Antibody Fv variants against the molybdopterin synthase sulfur carrier subunit

Target, the molybdopterin synthase sulfur carrier subunit from Pseudomonadota: MNITVRYFASIREAMGTSSESLTTMATTVGALREELMARSEAAANALAHGKAVRMALNQEMCQGDAALKAGDEVAFFPPVTGG

Starting Fv, numbered sequentially along each chain: VH: QVQLQESGPGLVKPSQTLSLTCSFSGFSGNPGLNVVGWIRQPSGKGLEWLAMIVLTDEKTYNPSLKSRLTISKDTSKNQVSLKITSVTAADTAVYFCAHLNAMTRSFDYWGQGTLVTVSS VL: DIQMTQSTSSLSASVGDRVTITCRASQSIYGILNWYQQKPGKAVKLLIYYADELQSGVPSRFSGSGSGTDYTLTISSLQQEDFATYFCQQSRDLPFTFGQGTKLEIK

Folding the sequences together gives this model.
């Protein structure tokens, strides 16, 4: 399926782009995150599960188990707050 | 359409608590994507970020003022409040509330600002 | 804290001019920089985010560029309504910080 992924803040910096279209076999946002992490050391570090990474699906906050459909937009961003 | 409006006391005496309210409307998307921040501008001076609250209640303060600041929200009224304790003349400024896009980290919509004067 | 410096406090130009306003960060901010317009009696307006992304509804004569520590806002053909003060602001690290502003005067 074809999806759009958007990257923000330090994740955008690490990925070297603000967005990309990709064809994926991932069926969930979490599986997509793992696929992206496998592509490079920079992506693995930026999207690592030990990092506070927020996810959104079609402008709605989500968790890794959120289901993907063709044409979806997924966003990865760090929290704006330090906590 | 996104709108924000500040309200405040206009005049506050030194050592008192300054209370500000931001009334907002027209935010879209999940509350976790919507942030309200407070920024102030003393006359003829630059802008200073004070605090922000994610509408899921996560809060952050400028460390230089953290001990004096309290930010809170009332989602039933679409309001965010800021309190600044123990005010002095240095707290005289125009106070703005603004929407921050959590993904872009940009203040994309601002209120008109409200002047607060600290004077004895 | 990351200090943002706008070395020019005021700048005069004529309608139709190309105007460039500069902003320097005290350390690398990786393009996580916003530009705002402030006019007397009006709400502050976001122009540019991420150094070079144009905010919706902002005229295409506004553009941003830069990387690392050095950033610019350009107005390609100055209009009468562009008389304002312009601020840069970094969102790389907390606390968020602003430049001191550059007042653009139209003559």
């Amino acid at each position: 399926m074809n999806i759009t992924v958007r990257y923000f803040a330090s994740i955008r910096e690490a990925m070297g782009t603000s967005s990309e279209s990709l064809t994926t076999m991932a069926t969930t946002v979490g599986a997509l995150r793992e696929e992206l992490m496998a592509r490079s050391e920079a992506a693995a570090n930026a999207l690592a599960h030990g990092k506070a990474v927020r996810m959104a699906l079609n402008q709605e906050m989500c968790q890794g188990d959120a289901a993907l459909k063709a044409g979806d937009e997924v966003a990865f961003f760090p929290p704006v707050t330090g906590g | 359409q996104v709108q924000l409006q500040e309200s405040g006391p206009g005049l506050v005496k030194p050592s008192q608590t300054l209370s500000l309210t931001c009334s907002f409307s027209g935010f879209s998307g999940n509350p976790g994507l919507n942030v309200v921040g407070w920024i102030r501008q003393p006359s003829g001076k630059g802008l200073e970020w004070l605090a922000m609250i994610v509408l899921t209640d996560e809060k952050t303060y400028n460390p230089s003022l953290k001990s004096r600041l309290t930010i809170s929200k009332d989602t039933s009224k679409n309001q965010v409040s800021l309190k600044i304790t123990s005010v002095t003349a240095a707290d005289t400024a125009v106070y703005f509330c603004a929407h921050l896009n959590a993904m872009t980290r940009s203040f994309d919509y601002w209120g008109q600002g409200t002047l607060v004067t600290v004077s004895s | 804290d990351i200090q943002m410096t706008q070395s020019t406090s005021s700048l005069s130009a004529s309608v139709g001019d190309r105007v460039t306003i500069t902003c320097r960060a005290s350390q690398s901010i990786y393009g996580i920089l916003n530009w705002y317009q402030q006019k007397p009696g009006k709400a502050v307006k976001l122009l540019i985010y991420y150094a070079d992304e144009l905010q919706s509804g902002v005229p295409s004569r506004f553009s941003g560029s830069g990387s690392g520590t050095d950033y610019t806002l350009t107005i390609s053909s100055l209009q009468q309504e562009d008389f304002a003060t312009y601020f840069c602001q970094q969102s790389r690290d907390l606390p968020f910080t602003f430049g001191q502003g550059t007042k653009l005067e139209i003559k």

Structures and outcomes alike are computed predictions, not assay measurements.

1. The starting Fv is the first parent sequence, the best design so far, against which a trial is judged. With heavy-chain Met103 to Glu and light-chain Tyr30 to Phe, predicted affinity falls. In the parent sequence, Met103 in CDR-H3 rests against target Phe8 and Phe77, and Tyr30 in CDR-L1 lies against target Glu13. The variant cannot be placed reliably on the target. Burying a carboxylate beside two aromatic rings is a plausible cost, but it cannot be separated from the loss of the tyrosine hydroxyl.

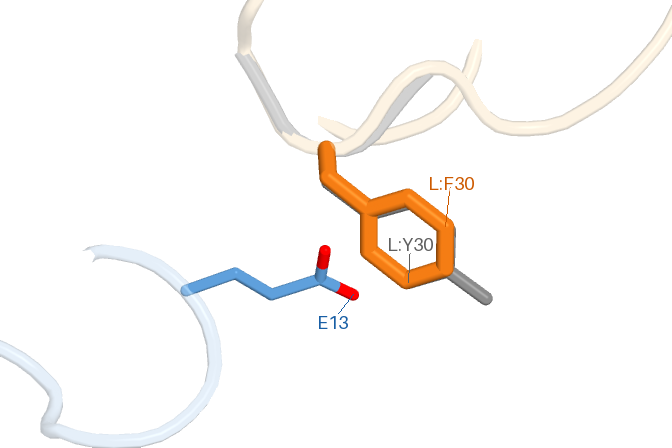
Light-chain Tyr30 to Phe beside target Glu13, laid onto the parent's pose, with the old side chain gray, the new one orange and the target blue. Only one of the repeated predictions is pictured each time, with dashes for its possible hydrogen bonds; some don't hold up in repeat predictions, and the text doesn't count them.

2. Heavy-chain Gly29 to Ser and heavy-chain Thr60 to Glu leave predicted affinity about the same. In CDR-H1, Gly29 grazes target Gln59 and Glu60, and serine grazes only the latter. In CDR-H2, the new glutamate lies more fully against target Thr81 than threonine does, while heavy-chain Thr104 loses its contact with target Phe8. These shifts may offset one another, and neither replacement is kept.

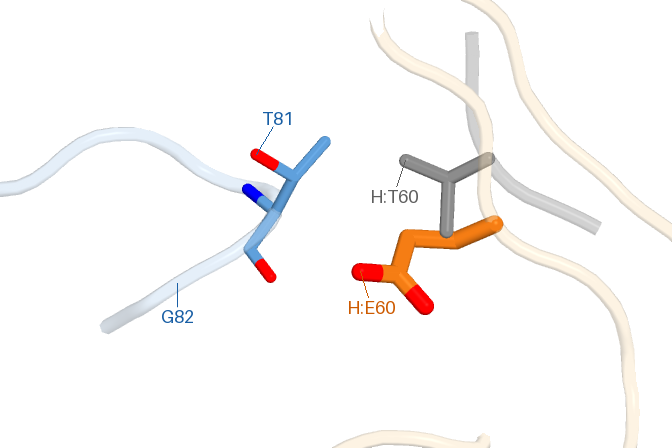
Heavy-chain Thr60 to Glu, with target Thr81 and Gly82.

3. This trial pairs heavy-chain Arg105 to Ser with light-chain Leu94 to Ile, and predicted affinity falls. Arg105 in CDR-H3 touches target Ala9 and hydrogen-bonds to the backbone of target Pro79, while Leu94 in CDR-L3 meets target Thr81. No dependable complex emerges for the variant. Serine is probably too short to make the arginine's contacts, although the different branching of isoleucine could also contribute.

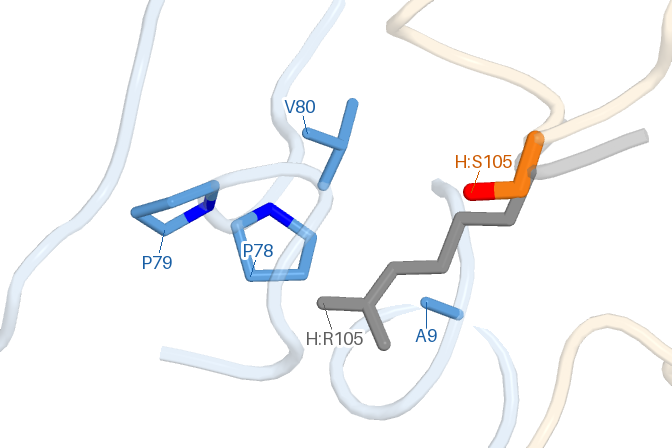
Heavy-chain Arg105 to Ser, with target Ala9, Pro78, Pro79 and Val80.

4. Light-chain Tyr50 to Phe, made alone, lowers predicted affinity. This CDR-L2 tyrosine sits against target Phe8 and Arg12 and hydrogen-bonds to the backbone of target Ala9. Phenylalanine keeps the ring but lacks the hydroxyl needed for that bond. The variant's placement is uncertain, but the result suggests that a ring here is better accommodated when it also gives the target backbone a polar partner.

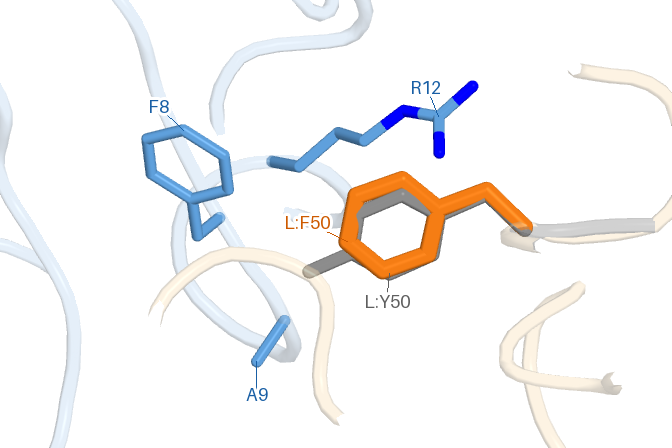
Light-chain Tyr50 to Phe, laid onto the parent's pose near target Phe8, Ala9 and Arg12.

5. With heavy-chain Leu100 to Phe, predicted affinity falls. Leu100 in CDR-H3 makes only glancing contact with target Val80, and the variant has no well-defined position on the target. So slight a contact does not explain the loss. One possibility is that the larger, rigid ring disturbs the shape of the loop.

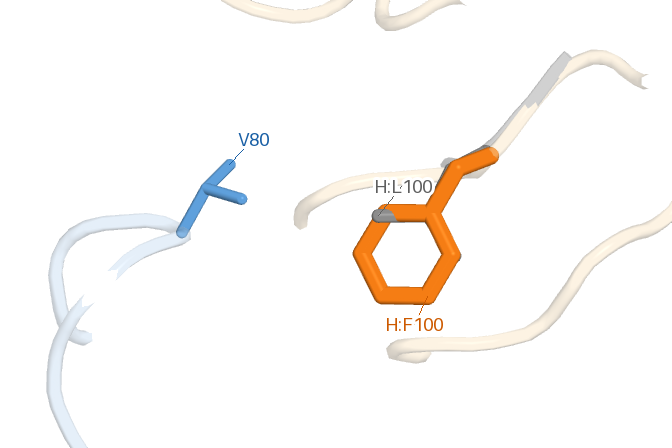
Heavy-chain Leu100 to Phe, with target Val80.

6. The replacement is heavy-chain Ala102 to Leu, and predicted affinity drops. Ala102, also in CDR-H3, lies just within reach of target Phe77 and Val80. A larger hydrophobic group might seem suited to those neighbors, yet the variant yields no trustworthy arrangement of the complex. The likely reading is that there is little room beyond alanine's methyl group: a light contact need not signal an empty pocket.

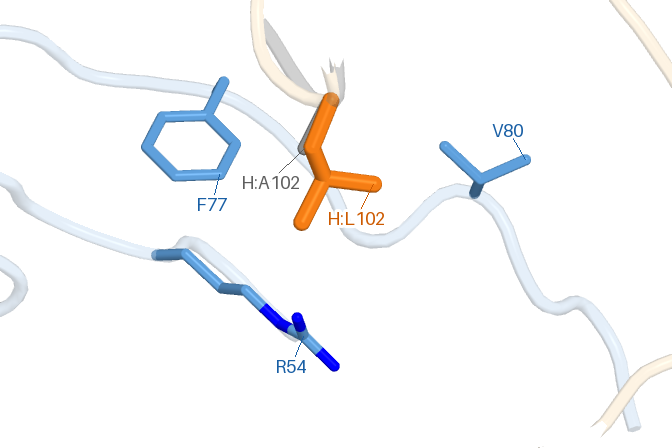
Heavy-chain Ala102 to Leu, with target Arg54, Phe77 and Val80.

7. Heavy-chain Leu33 to Arg makes predicted affinity fall. Leu33 in CDR-H1 nestles against target Met61 and Phe77, a nonpolar surface well matched to leucine. Where the arginine would sit is unresolved. Its charged group is costly to remove from water, and these two target side chains probably offer too little in return.

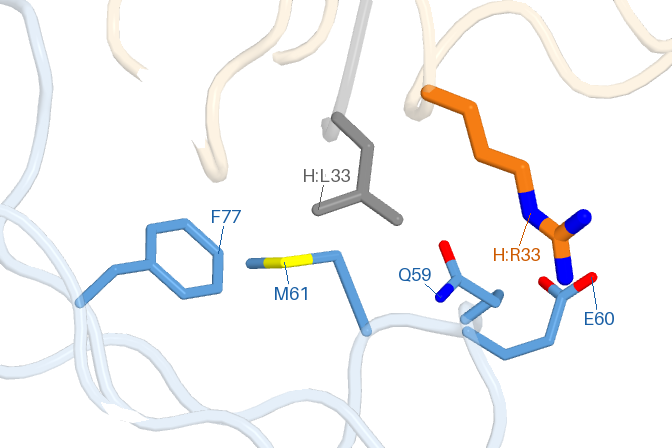
Heavy-chain Leu33 to Arg, laid onto the parent's pose near target Gln59, Glu60, Met61 and Phe77.

8. When heavy-chain Asn30 to Ile is combined with light-chain Tyr50 to Trp, predicted affinity falls. Asn30 in CDR-H1 rests on target Met61 in the parent sequence, but the variant's contacts cannot be assigned with confidence. Isoleucine removes a polar side chain, and tryptophan is bulkier than tyrosine and unlikely to reproduce its bond to the target Ala9 backbone. Either replacement, or both, could be responsible.

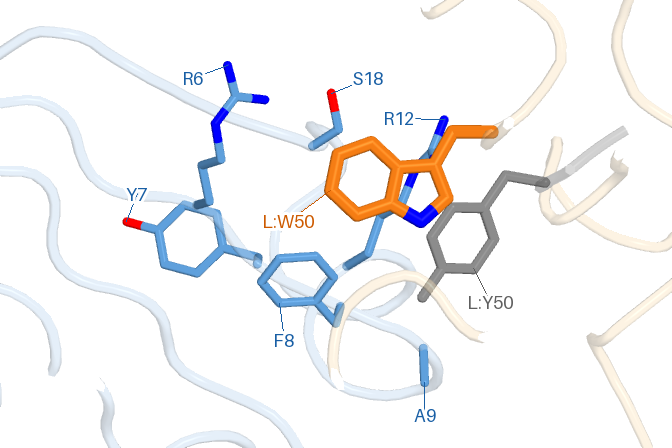
Light-chain Tyr50 to Trp, with target residues including Phe8, Ala9 and Arg12.

9. With heavy-chain Thr60 to Ala, predicted affinity rises. Threonine only brushes target Thr81, whereas alanine settles against it. The gain comes even though heavy-chain Glu58 loses its hydrogen bond to that same target residue. Glutamate also contacts Thr81 in trial 2, with no net benefit in that pair, so contact alone may not be enough; a small side chain may allow an easier fit. Ala60 enters the parent sequence.

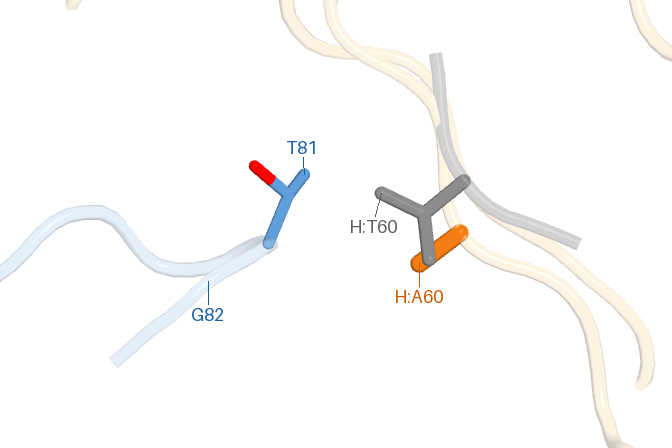
Heavy-chain Thr60 to Ala, with target Thr81 and Gly82.

10. Light-chain Ile32 to Leu leaves predicted affinity essentially unchanged. At this CDR-L1 position, both side chains lie against target Ala9. They have the same size and differ only in branching, so either appears able to cover that small nonpolar spot. The parent sequence keeps isoleucine.

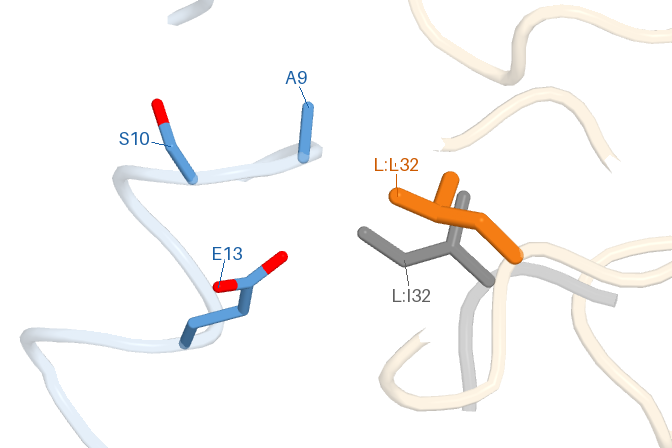
Light-chain Ile32 to Leu, with target Ala9, Ser10 and Glu13.

11. Heavy-chain Asn30 to Ser and light-chain Tyr50 to Val together raise predicted affinity. Where asparagine simply rests on target Met61, serine contacts both Glu60 and Met61, hydrogen-bonds to the Met61 backbone, and forms a backbone-to-backbone hydrogen bond with target Gln59. Heavy-chain Met52 also gains a contact with target Thr81. Valine, by contrast, gives up the tyrosine's contacts with target Phe8 and Ala9 and hardly reaches Arg12. The contacts suggest that the small serine lets CDR-H1 draw closer to the target loop, though this trial alone cannot divide the credit. Both replacements are carried forward.

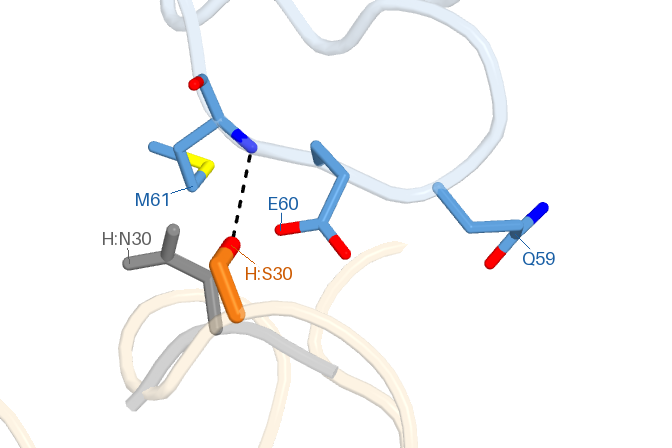
Heavy-chain Asn30 to Ser, with target Gln59, Glu60 and Met61.

12. With light-chain Val50 to Tyr, predicted affinity holds about level. Tyrosine recovers its contacts with target Phe8 and Arg12 and its bond to the Ala9 backbone, so the contacts do not explain the absence of a gain. The comparison is still useful: if valine and tyrosine are about equivalent in this setting, heavy-chain Ser30 is the likely source of the rise in trial 11. The parent sequence retains Val50.

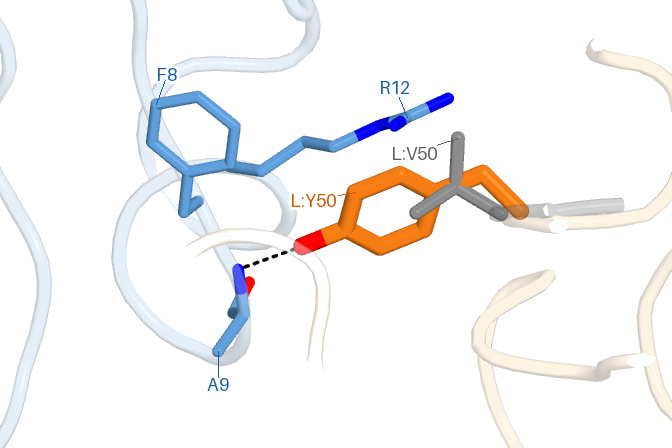
Light-chain Val50 to Tyr, with target Phe8, Ala9 and Arg12.

13. This trial combines heavy-chain Ser106 to Asp with light-chain Tyr30 to His, and predicted affinity rises. Histidine keeps the contact with target Glu13, and its backbone forms a hydrogen bond to target Arg12. Its smaller, polar ring may suit this charged stretch of helix. Position 106 in CDR-H3 has no consistent target contact as either serine or aspartate, but it could act indirectly through loop shape or charge. Neither replacement is tested alone, and both join the parent sequence.

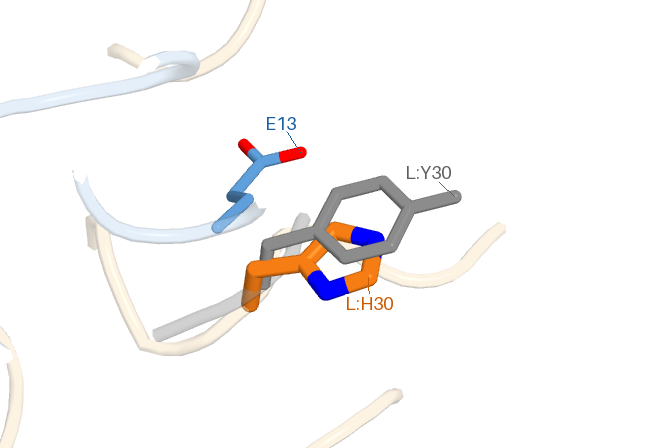
Light-chain Tyr30 to His, with target Glu13.

14. Light-chain Val50 to Tyr, now made in the updated parent sequence, raises predicted affinity. In place of valine's faint touch on target Arg12, tyrosine lies against that residue and hydrogen-bonds to the target Ala9 backbone. These contacts plausibly help, but they also appear in trial 12, where the same replacement is neutral. Its value therefore seems to depend on the surrounding sequence, which now includes heavy-chain Asp106 and light-chain His30. Tyr50 is kept.

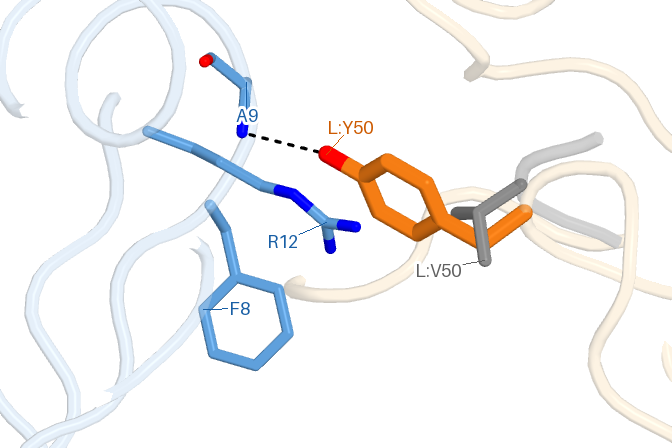
Light-chain Val50 to Tyr, beside target Phe8, Ala9 and Arg12.

15. With heavy-chain Ala102 to Val and light-chain Ile32 to Leu, predicted affinity falls sharply. Valine presses against target Phe77 and Val80, which alanine only skims, while leucine preserves the contact with target Ala9. Suspicion rests mainly on valine, because Leu32 is neutral in trial 10 and enlarging position 102 is also unfavorable in trial 6. The added contact may really be crowding. The parent sequence has changed since those trials, however, so a contribution from Leu32 remains possible.

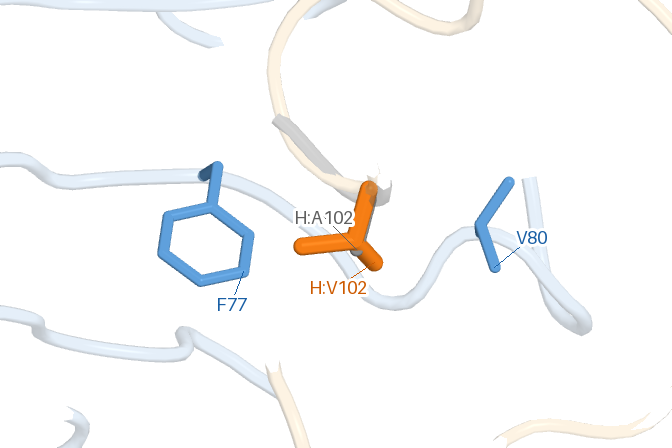
Heavy-chain Ala102 to Val, with target Phe77 and Val80.

16. Heavy-chain Ser30 to Asp and heavy-chain Val35 to Leu lower predicted affinity. In the current parent sequence, Ser30 hydrogen-bonds to target Glu60 through both its backbone and its side chain. Aspartate keeps the bond to the target Met61 backbone but loses those to Glu60 and brings a negative charge close to it, making repulsion a likely cost. Leu35 in CDR-H1 contacts target Val80 more fully than valine does, though its own effect is unknown. Elsewhere, heavy-chain Glu58 regains its bond to target Thr81 and light-chain Tyr50 its contact with target Phe8, without making up the loss.

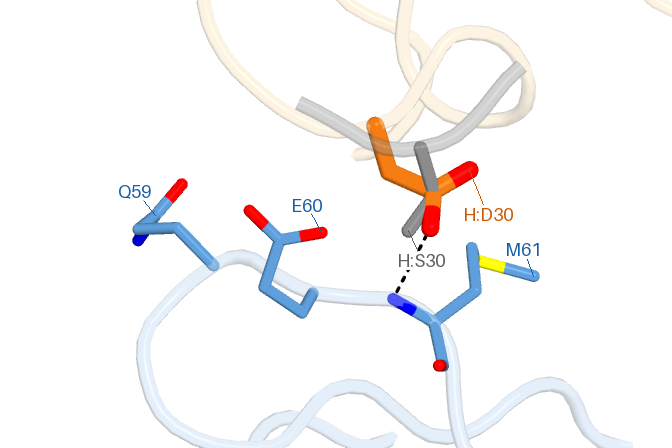
Heavy-chain Ser30 to Asp, with target Gln59, Glu60 and Met61.

17. The replacements are heavy-chain Leu100 to Met and light-chain Arg92 to Lys, and predicted affinity falls. Methionine makes fuller contact with target Val80 than leucine does. In CDR-L3, Arg92 lies against target Glu13 and forms a salt bridge with it, whereas lysine makes no lasting target contact. Light-chain His30 gains a hydrogen bond to Glu13, and heavy-chain Ser30 loses its backbone bond to target Glu60. Lysine keeps the charge but lacks arginine's reach and broad hydrogen-bonding tip, which may explain the fall, although methionine cannot be ruled out. The parent sequence stands.

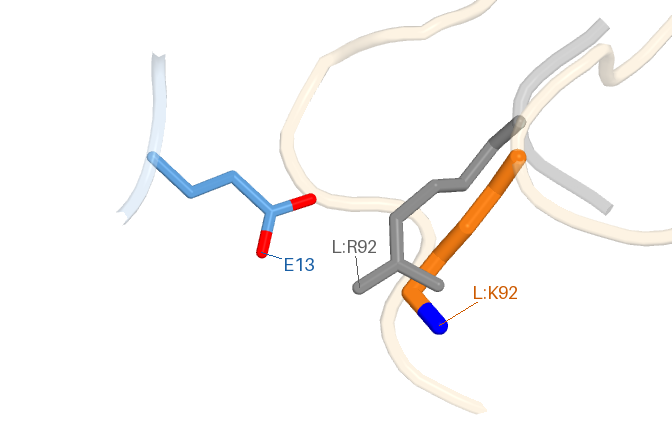
Light-chain Arg92 to Lys, with target Glu13.

The best design overall is the one from trial 14, with a confidently modelled interface and a predicted affinity far above that of the starting Fv. It carries heavy-chain Asn30 to Ser, Thr60 to Ala and Ser106 to Asp, together with light-chain Tyr30 to His.

Its sequence: VH: QVQLQESGPGLVKPSQTLSLTCSFSGFSGSPGLNVVGWIRQPSGKGLEWLAMIVLTDEKAYNPSLKSRLTISKDTSKNQVSLKITSVTAADTAVYFCAHLNAMTRDFDYWGQGTLVTVSS VL: DIQMTQSTSSLSASVGDRVTITCRASQSIHGILNWYQQKPGKAVKLLIYYADELQSGVPSRFSGSGSGTDYTLTISSLQQEDFATYFCQQSRDLPFTFGQGTKLEIK

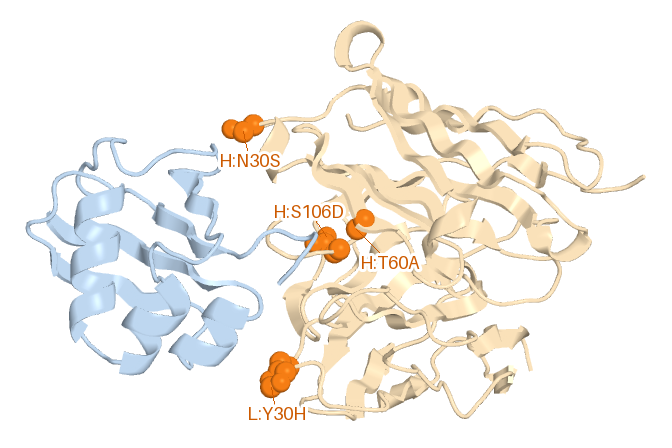
The whole final complex, with the target pale blue, the binder pale orange and the side chains that differ from the start shown as orange spheres.

Against this target, the predictions favor nonpolar side chains over target Phe8, Met61 and Phe77, supplied by heavy-chain Leu33 and Met103, with Thr104 also touching Phe8. They favor small residues at three heavy-chain positions: serine at 30 to hydrogen-bond with target Glu60 and Met61, alanine at 60 against target Thr81, and alanine at 102 near target Phe77 and Val80. Heavy-chain Met52 and light-chain Ile32 and Leu94 add nonpolar contacts with target Val80, Ala9 and Thr81, respectively.

The favored polar contacts are salt bridges from heavy-chain Glu58 to target Arg54 and from light-chain Arg92 to target Glu13, along with hydrogen bonds from heavy-chain Arg105 and light-chain Tyr50 to the target backbone at Pro79 and Ala9. Tyrosine's advantage over valine depends on context, and light-chain His30 and heavy-chain Asp106 are supported only as a pair.

The predictions argue against charge on the nonpolar patch, extra bulk at heavy-chain 102, and phenylalanine at heavy-chain 100 or light-chain 50. Less certainly, because the evidence comes from paired replacements, they also argue against an acid beside target Glu60 and against shortening either of the binder's interface arginines.